A nanobody against the RNA methyltransferase RlmCD

The target was the 23S rRNA (uracil-C5)-methyltransferase RlmCD from Mycobacterium, possibly a single domain of it: MAVLDPPRAGAGREVIDLLAGAAVSRVVHIGCEAASFARDIGLYRQHGYTVEQLRVFDAFPLTHHVECVALLIR

The starting binder was a 122-residue nanobody: QVQLVESGGGSVQPGESLRLSCQASGRSVSDLVMAWYRQAPGKQRELVARIPSSILTVYGDSAWGRFTISRDNTRNTVYLQMTSLNVEDTAVYYCNGDPDSGVTDASPDSYWGRGTQVTVSS

Predicted structure:
Amino acid sequence: MAVLDPPRAGAGREVIDLLAGAAVSRVVHIGCEAASFARDIGLYRQHGYTVEQLRVFDAFPLTHHVECVALLIR
Amino acid sequence: QVQLVESGGGSVQPGESLRLSCQASGRSVSDLVMAWYRQAPGKQRELVARIPSSILTVYGDSAWGRFTISRDNTRNTVYLQMTSLNVEDTAVYYCNGDPDSGVTDASPDSYWGRGTQVTVSS
């Protein structure tokens, strides 16, 4: 099980490729920005991961910040 | 000379908690990939938790949901918070500091502590 909590720009290809190459089958991915979160999910899918669960929180309503948490499996 | 010294091990009952500490010297924990491994009698050493980077944490299957690794750079110390302990968690727990950034495996040139015994029995 790996847990990623990247910055707003996301984890990026290099980190996700490293995880996929290490045979990590279960990943919890946390994002605070929807576009970079979606881009990172796309990178996981290129390695055969699927989204098993997805939760979206409005953690700071007055600041328009959201938290997205995906459980990815391969 | 890099040294890693584990502490906080001991005997506890099932369902209880322990916090292990790993004090590093000779090098900053911020410059190493810090990890905990364990070895039970008659078993191979297995990953408990590893921090390859500031954004990535990896847990072994037996530790996920119950154990948390953390790092305190000001104390040059790494912790393992263990909760909901069971008999199968009985092992020697080893601190590892790795100059290489591999996700799950300790490199041959990594540094090891002496280990601290954790015993869970009713």

Residues are numbered sequentially along each chain, without an antibody numbering scheme. All structures and binding effects described here were computed, and none was measured.

The site on the target comprised a strand from Met1 to Leu4, loop residues Asp5, Pro6, Pro7, Ala11 and Val24, and a nonpolar helical face formed by Val15, Leu18, Leu19 and Ala22. In the nanobody's CDR2 loop, Ile55, Thr57 and Tyr59 made backbone-to-backbone hydrogen bonds with target Asp5, Val3 and Met1, respectively, and Leu56 rested against target Leu4 and Leu19. Framework Trp64 touched target Met1, Val3 and Val28, while Val103 in CDR3 met target Ala22. Each round altered the running best, initially this design, and was compared with it.

Round 1 changed Ile55 to Asn, Leu56 to Phe and Tyr59 to Asn, and was predicted to impair binding severely. The variant could not be placed reliably on the target. Two of these CDR2 positions had swapped large side chains for small polar ones and the third had grown, so the cause was ambiguous.

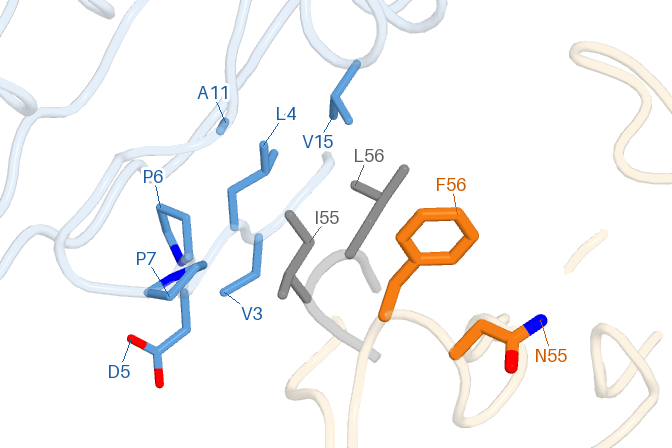
Ile55 to Asn and Leu56 to Phe, overlaid on the earlier pose near target Leu4, Asp5 and Pro6, with old side chains gray, new ones orange and target residues blue. These views use one predicted model apiece and draw its polar contacts as dashes; only those that persist from model to model count as bonds in the text.

Round 2 combined Thr57 to Phe, Val58 to Pro and Tyr59 to Arg. Predicted binding was greatly reduced, and no dependable pose emerged. Proline lacks a backbone NH and restricts the chain, so it may have distorted the stretch paired with target Met1 and Val3, though it was not tested alone.

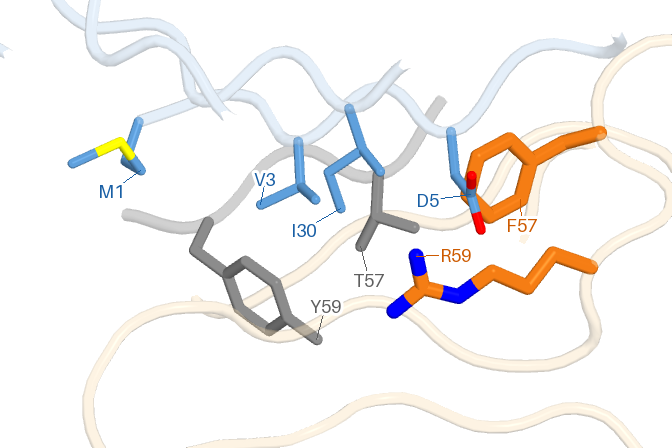
Thr57 to Phe and Tyr59 to Arg, overlaid on the earlier pose beside target Met1 and Val3.

With Ile55 to Leu, Val58 to Ile and Thr104 to Val in round 3, the modelled interface deteriorated. Leu55 kept the hydrogen bond to target Asp5, but of isoleucine's packing against target Asp5, Pro6, Ala11 and Val15, only Pro6 remained. The other two positions still just grazed the target, suggesting that side-chain shape at 55 mattered.

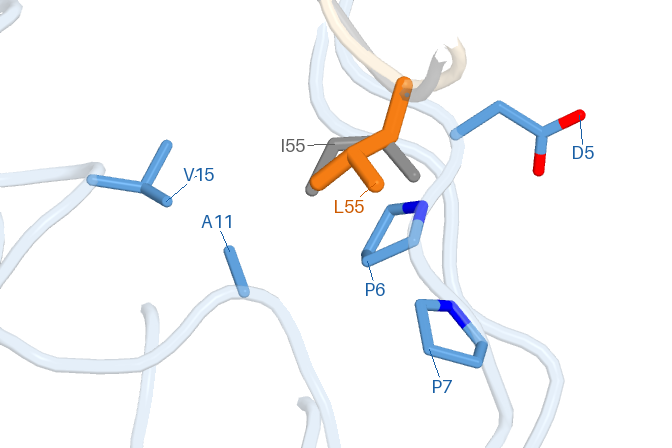
Ile55 to Leu among target Asp5, Pro6, Ala11 and Val15.

Round 4 tried Ile55 to Asn alone, which was expected to reduce affinity. The pose became uncertain. A polar amide probably suited the largely nonpolar surface of target Pro6, Ala11 and Val15 poorly.

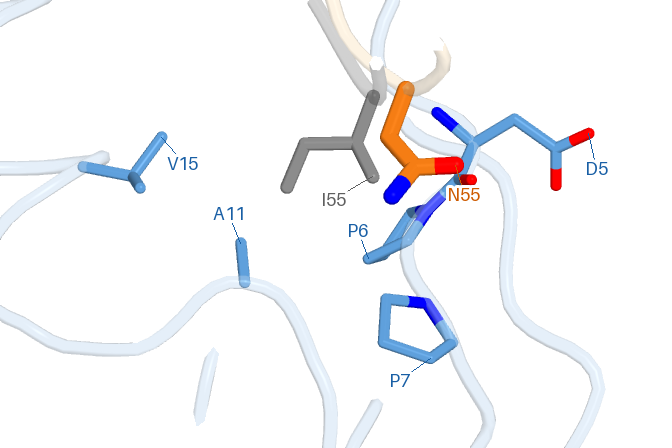
Ile55 to Asn near target Pro6, Ala11 and Val15.

In round 5, Thr57 to Met left predicted binding essentially unchanged. Methionine kept the hydrogen bond with target Val3 and added packing against it, to no evident benefit. The main chain seemed to do the work here, and Thr57 stayed.

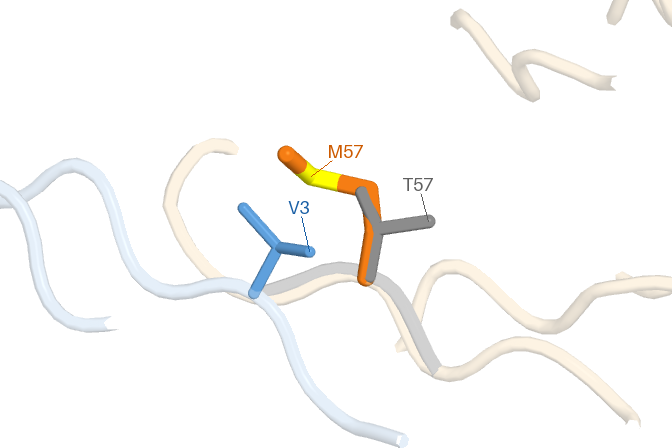
Thr57 to Met beside target Val3.

Leu56 to Tyr, in round 6, was predicted to impair binding sharply. Leucine had nestled against target Leu4 and Leu19, whereas tyrosine gave no trustworthy pose. Either its bulky ring or its hydroxyl could have been responsible.

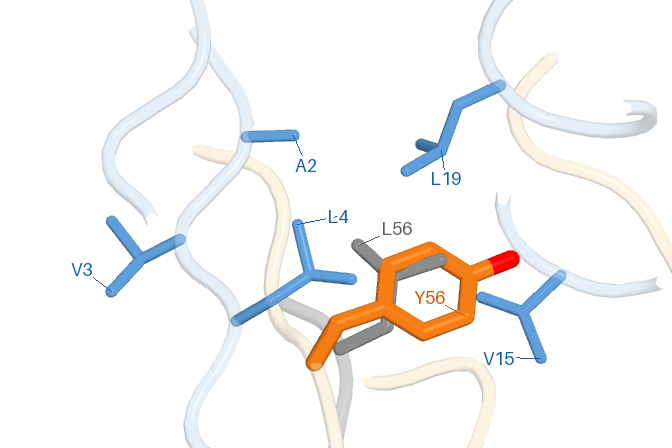
Leu56 to Tyr near target Leu4 and Leu19.

Round 7 made the substitution Leu56 to Phe, and predicted binding was again greatly reduced, with no settled pose. Because phenylalanine lacks the hydroxyl, the likelier explanation was that an aromatic ring did not fit between the target's strand and helix.

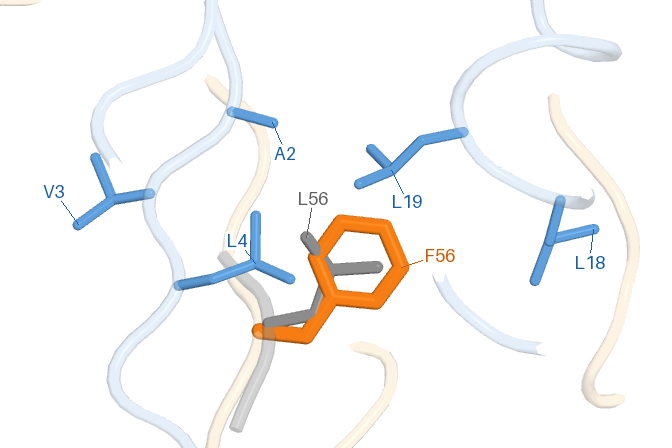
Leu56 to Phe near target Leu4, Leu18 and Leu19.

After Leu56 to Val in round 8, predicted binding was about the same. Valine still touched target Leu4 but no longer reached Leu19. The position apparently tolerated a smaller aliphatic group far better than a ring, and Leu56 was retained.

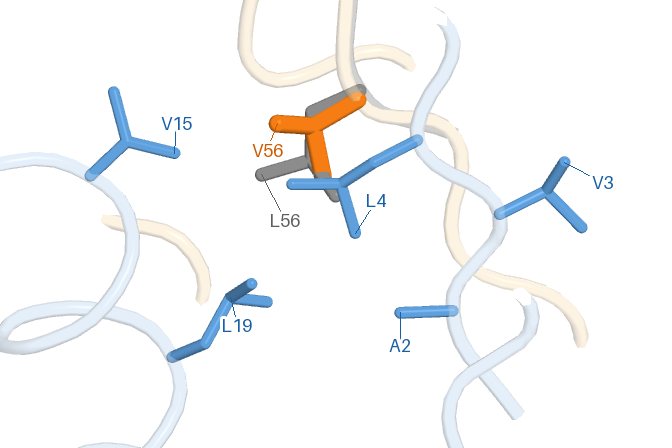
Leu56 to Val near target Leu4 and Leu19.

Round 9 changed Ser101 to Tyr, Val103 to Ile and Ala106 to Pro in CDR3, with no clear effect on predicted binding. Ile103 added target Leu18 to the existing Ala22 contact, Tyr101 brushed Leu18, and Pro106 made no lasting contact. Binder Ile55 meanwhile lost target Ala11, perhaps offsetting the gain. Nothing was carried forward.

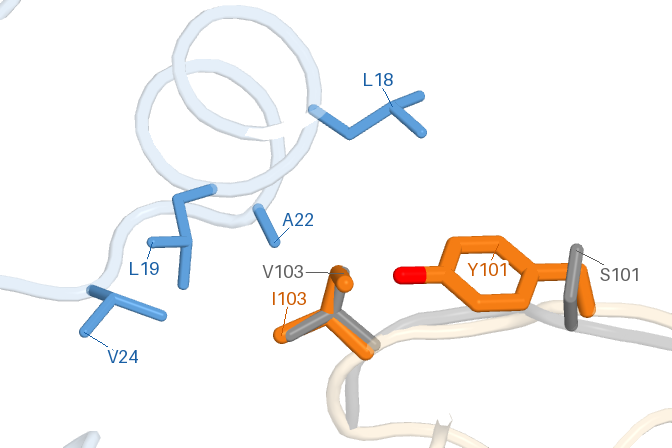
Val103 to Ile and Ser101 to Tyr beside target Leu18 and Ala22.

Thr57 to Ile, Ser101 to Ala and Val103 to Ala, together in round 10, were expected to reduce affinity. Ile57 preserved the bond to target Val3 and Ala101 skimmed target Leu18, but Ala103 no longer held target Ala22. Losing that hold on the helix was the most plausible cause.

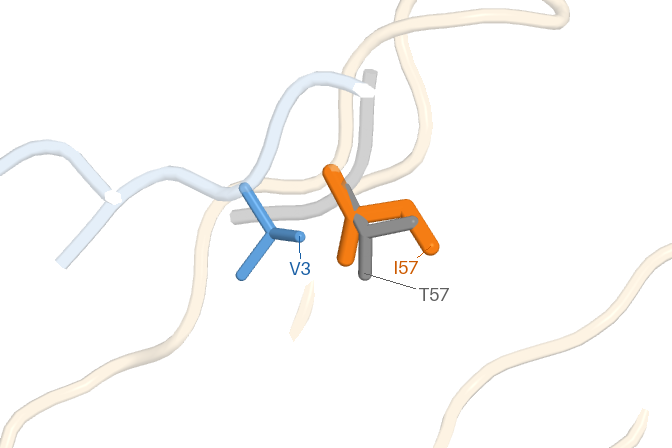
Thr57 to Ile beside target Val3.

Round 11 joined Leu56 to Tyr, Thr57 to Ser and Val103 to Ile, and the modelled interface deteriorated badly. No convincing pose was found. Tyr56 alone had done the same, so little could be learned about its companions.

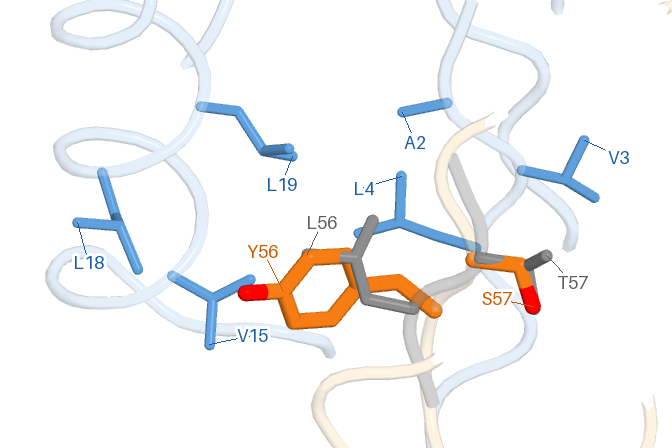
Leu56 to Tyr and Thr57 to Ser near target Val3, Leu4 and Leu19.

In round 12, Ile55 to Leu, Tyr59 to Ser and Thr104 to Asp were predicted to impair binding heavily. The variant had no reliable placement. Serine removed the ring that had lain against target Val3, and aspartate put a charge near target Ala22; either could have compounded the poorer packing seen earlier with Leu55.

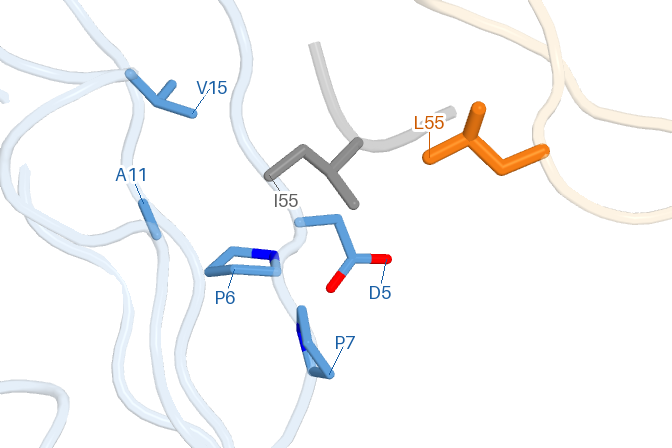
Ile55 to Leu, overlaid on the earlier pose near target Pro6, Ala11 and Val15.

Round 13 brought Pro52 to Val, Ser101 to Tyr and Val103 to Ile, and predicted binding hardly moved. Position 52 remained off the interface, Tyr101 leaned on target Leu18, and Ile103 spanned target Leu18, Leu19 and Ala22. Binder Ile55 again lost target Ala11. Extra contacts had brought no net gain, and the starting design remained the running best.

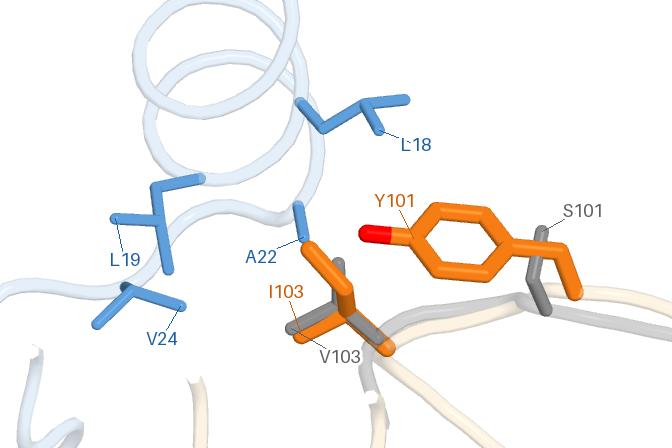
Val103 to Ile and Ser101 to Tyr beside target Leu18, Leu19 and Ala22.

For round 14, Thr57 to Asp, Tyr59 to Phe and Thr104 to Ala were expected to reduce affinity greatly. The pose was unresolved. A carboxylate beside nonpolar target Val3 was a reasonable suspect, but the two lost hydroxyls at 59 and 104 could not be excluded.

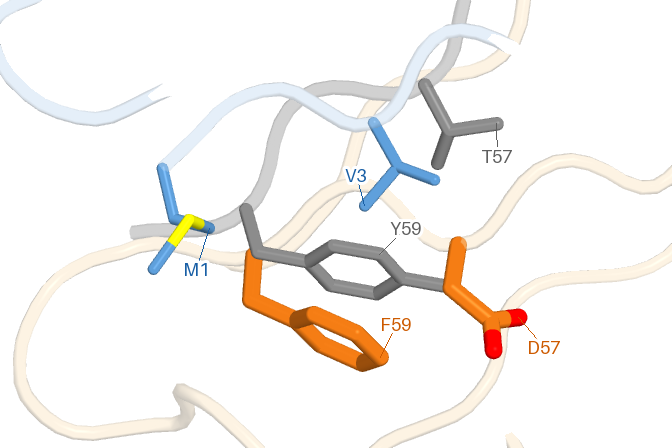
Tyr59 to Phe and Thr57 to Asp, overlaid on the earlier pose beside target Met1 and Val3.

Round 15 introduced Ile55 to Tyr, Val58 to Ala and Ser101 to Ile, and predicted binding was improved. Tyr55 kept the hydrogen bond to target Asp5 and packed against Asp5, Pro6, Ala11 and now Pro7, giving up Val15. Aromatic rings often sit well against prolines, which may explain the gain, although the substitution was not isolated. Ala58 only grazed the target and Ile101 made no stable contact. Despite binder Tyr59 losing its packing on target Val3 and binder Trp64 losing target Val28, this became the running best, with all three substitutions.

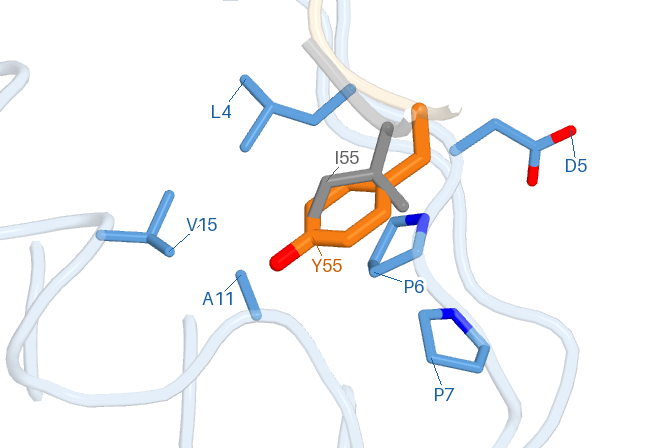
Ile55 to Tyr among target Asp5, Pro6, Pro7 and Ala11.

With Tyr55 to Ala, Leu56 to Met and Tyr59 to Lys in round 16, the modelled interface deteriorated drastically. No credible pose remained. Alanine could hardly cover the target's prolines, but the changes beside target Leu4 and Met1 may also have contributed.

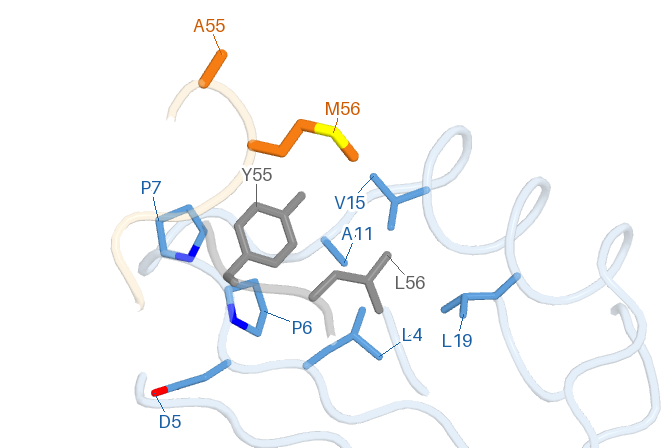
Tyr55 to Ala and Leu56 to Met, overlaid on the earlier pose near target Leu4, Pro6 and Pro7.

Round 17 tested Val103 to Ile alone, which was predicted to improve binding and was adopted into the running best. In this background valine already touched target Leu18, Leu19 and Ala22, and isoleucine touched the same three. Its extra carbon may have filled that nonpolar patch more snugly. Earlier combinations containing it had shown no gain, so context evidently mattered.

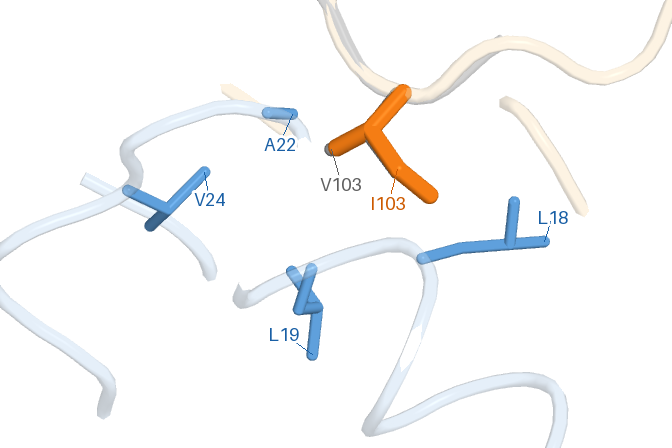
Val103 to Ile against target Leu18, Leu19 and Ala22.

Round 18 combined Thr57 to Asp, Ala58 to Leu and Ile101 to Val, and predicted binding was much reduced. Asp57 kept the bond to target Val3, Leu58 gained packing on target Ala2, binder Trp64 picked up target Arg26, and Val101 stayed clear. These contacts did not explain the drop, though a charge beside target Val3 was again a possible cost.

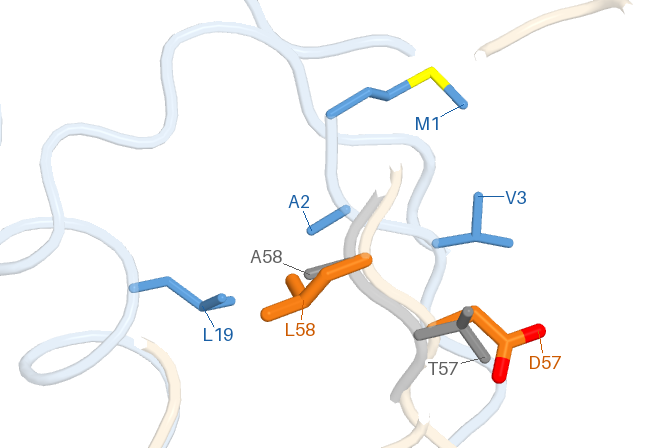
Thr57 to Asp and Ala58 to Leu beside target Ala2 and Val3.

In round 19, Leu56 to Phe, Ile101 to Ala and Thr104 to Arg were expected to reduce affinity severely. The variant lacked a dependable pose. Arginine brought charge near target Ala22 and Val24, but Phe56, which had been as damaging alone, was probably enough.

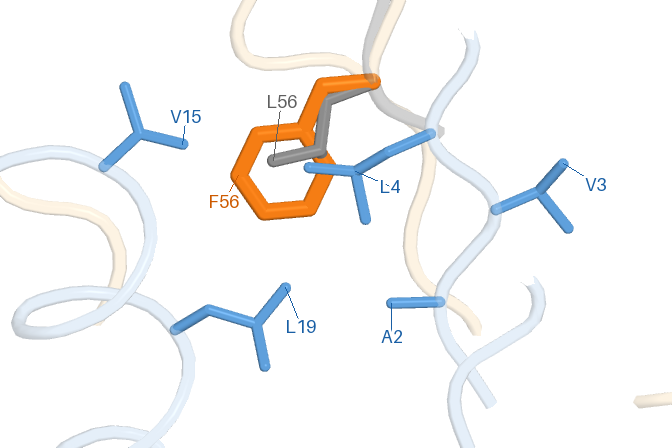
Leu56 to Phe near target Leu4 and Leu19.

The best design overall came from round 17 and carried Tyr55, Ala58, Ile101 and Ile103. It was predicted to bind far better than the start, with moderate confidence in the modelled interface.

Its sequence was: QVQLVESGGGSVQPGESLRLSCQASGRSVSDLVMAWYRQAPGKQRELVARIPSSYLTAYGDSAWGRFTISRDNTRNTVYLQMTSLNVEDTAVYYCNGDPDIGITDASPDSYWGRGTQVTVSS

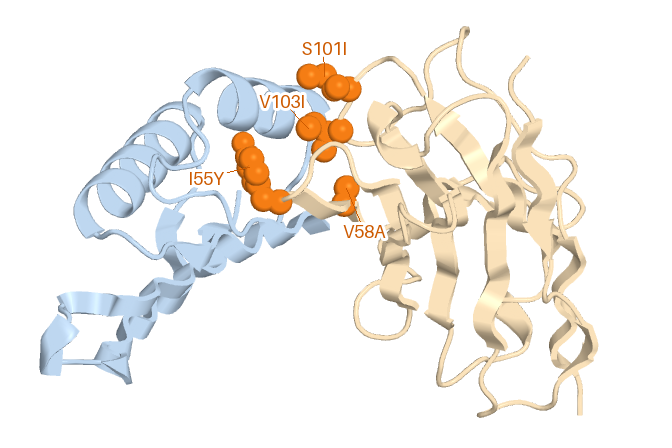
The final complex, with the target pale blue, the binder pale orange and side chains that differ from the start shown as orange spheres.

The predictions favored a binder whose positions 55, 57 and 59 paired through the backbone with target Asp5, Val3 and Met1, with framework Trp64 also resting on Met1. They favored tyrosine at 55 over the target's prolines, a modest aliphatic residue such as leucine or valine at 56 against target Leu4, and isoleucine at 103 on target Leu18, Leu19 and Ala22. Position 57 accepted threonine or methionine. Tyr59 was safest left alone, although it was only ever replaced alongside other changes. The clearest things to avoid were aromatic rings at 56 and asparagine at 55. On weaker evidence from combined substitutions, the predictions also disfavored leucine or alanine at 55, aspartate at 57, proline at 58 and alanine at 103.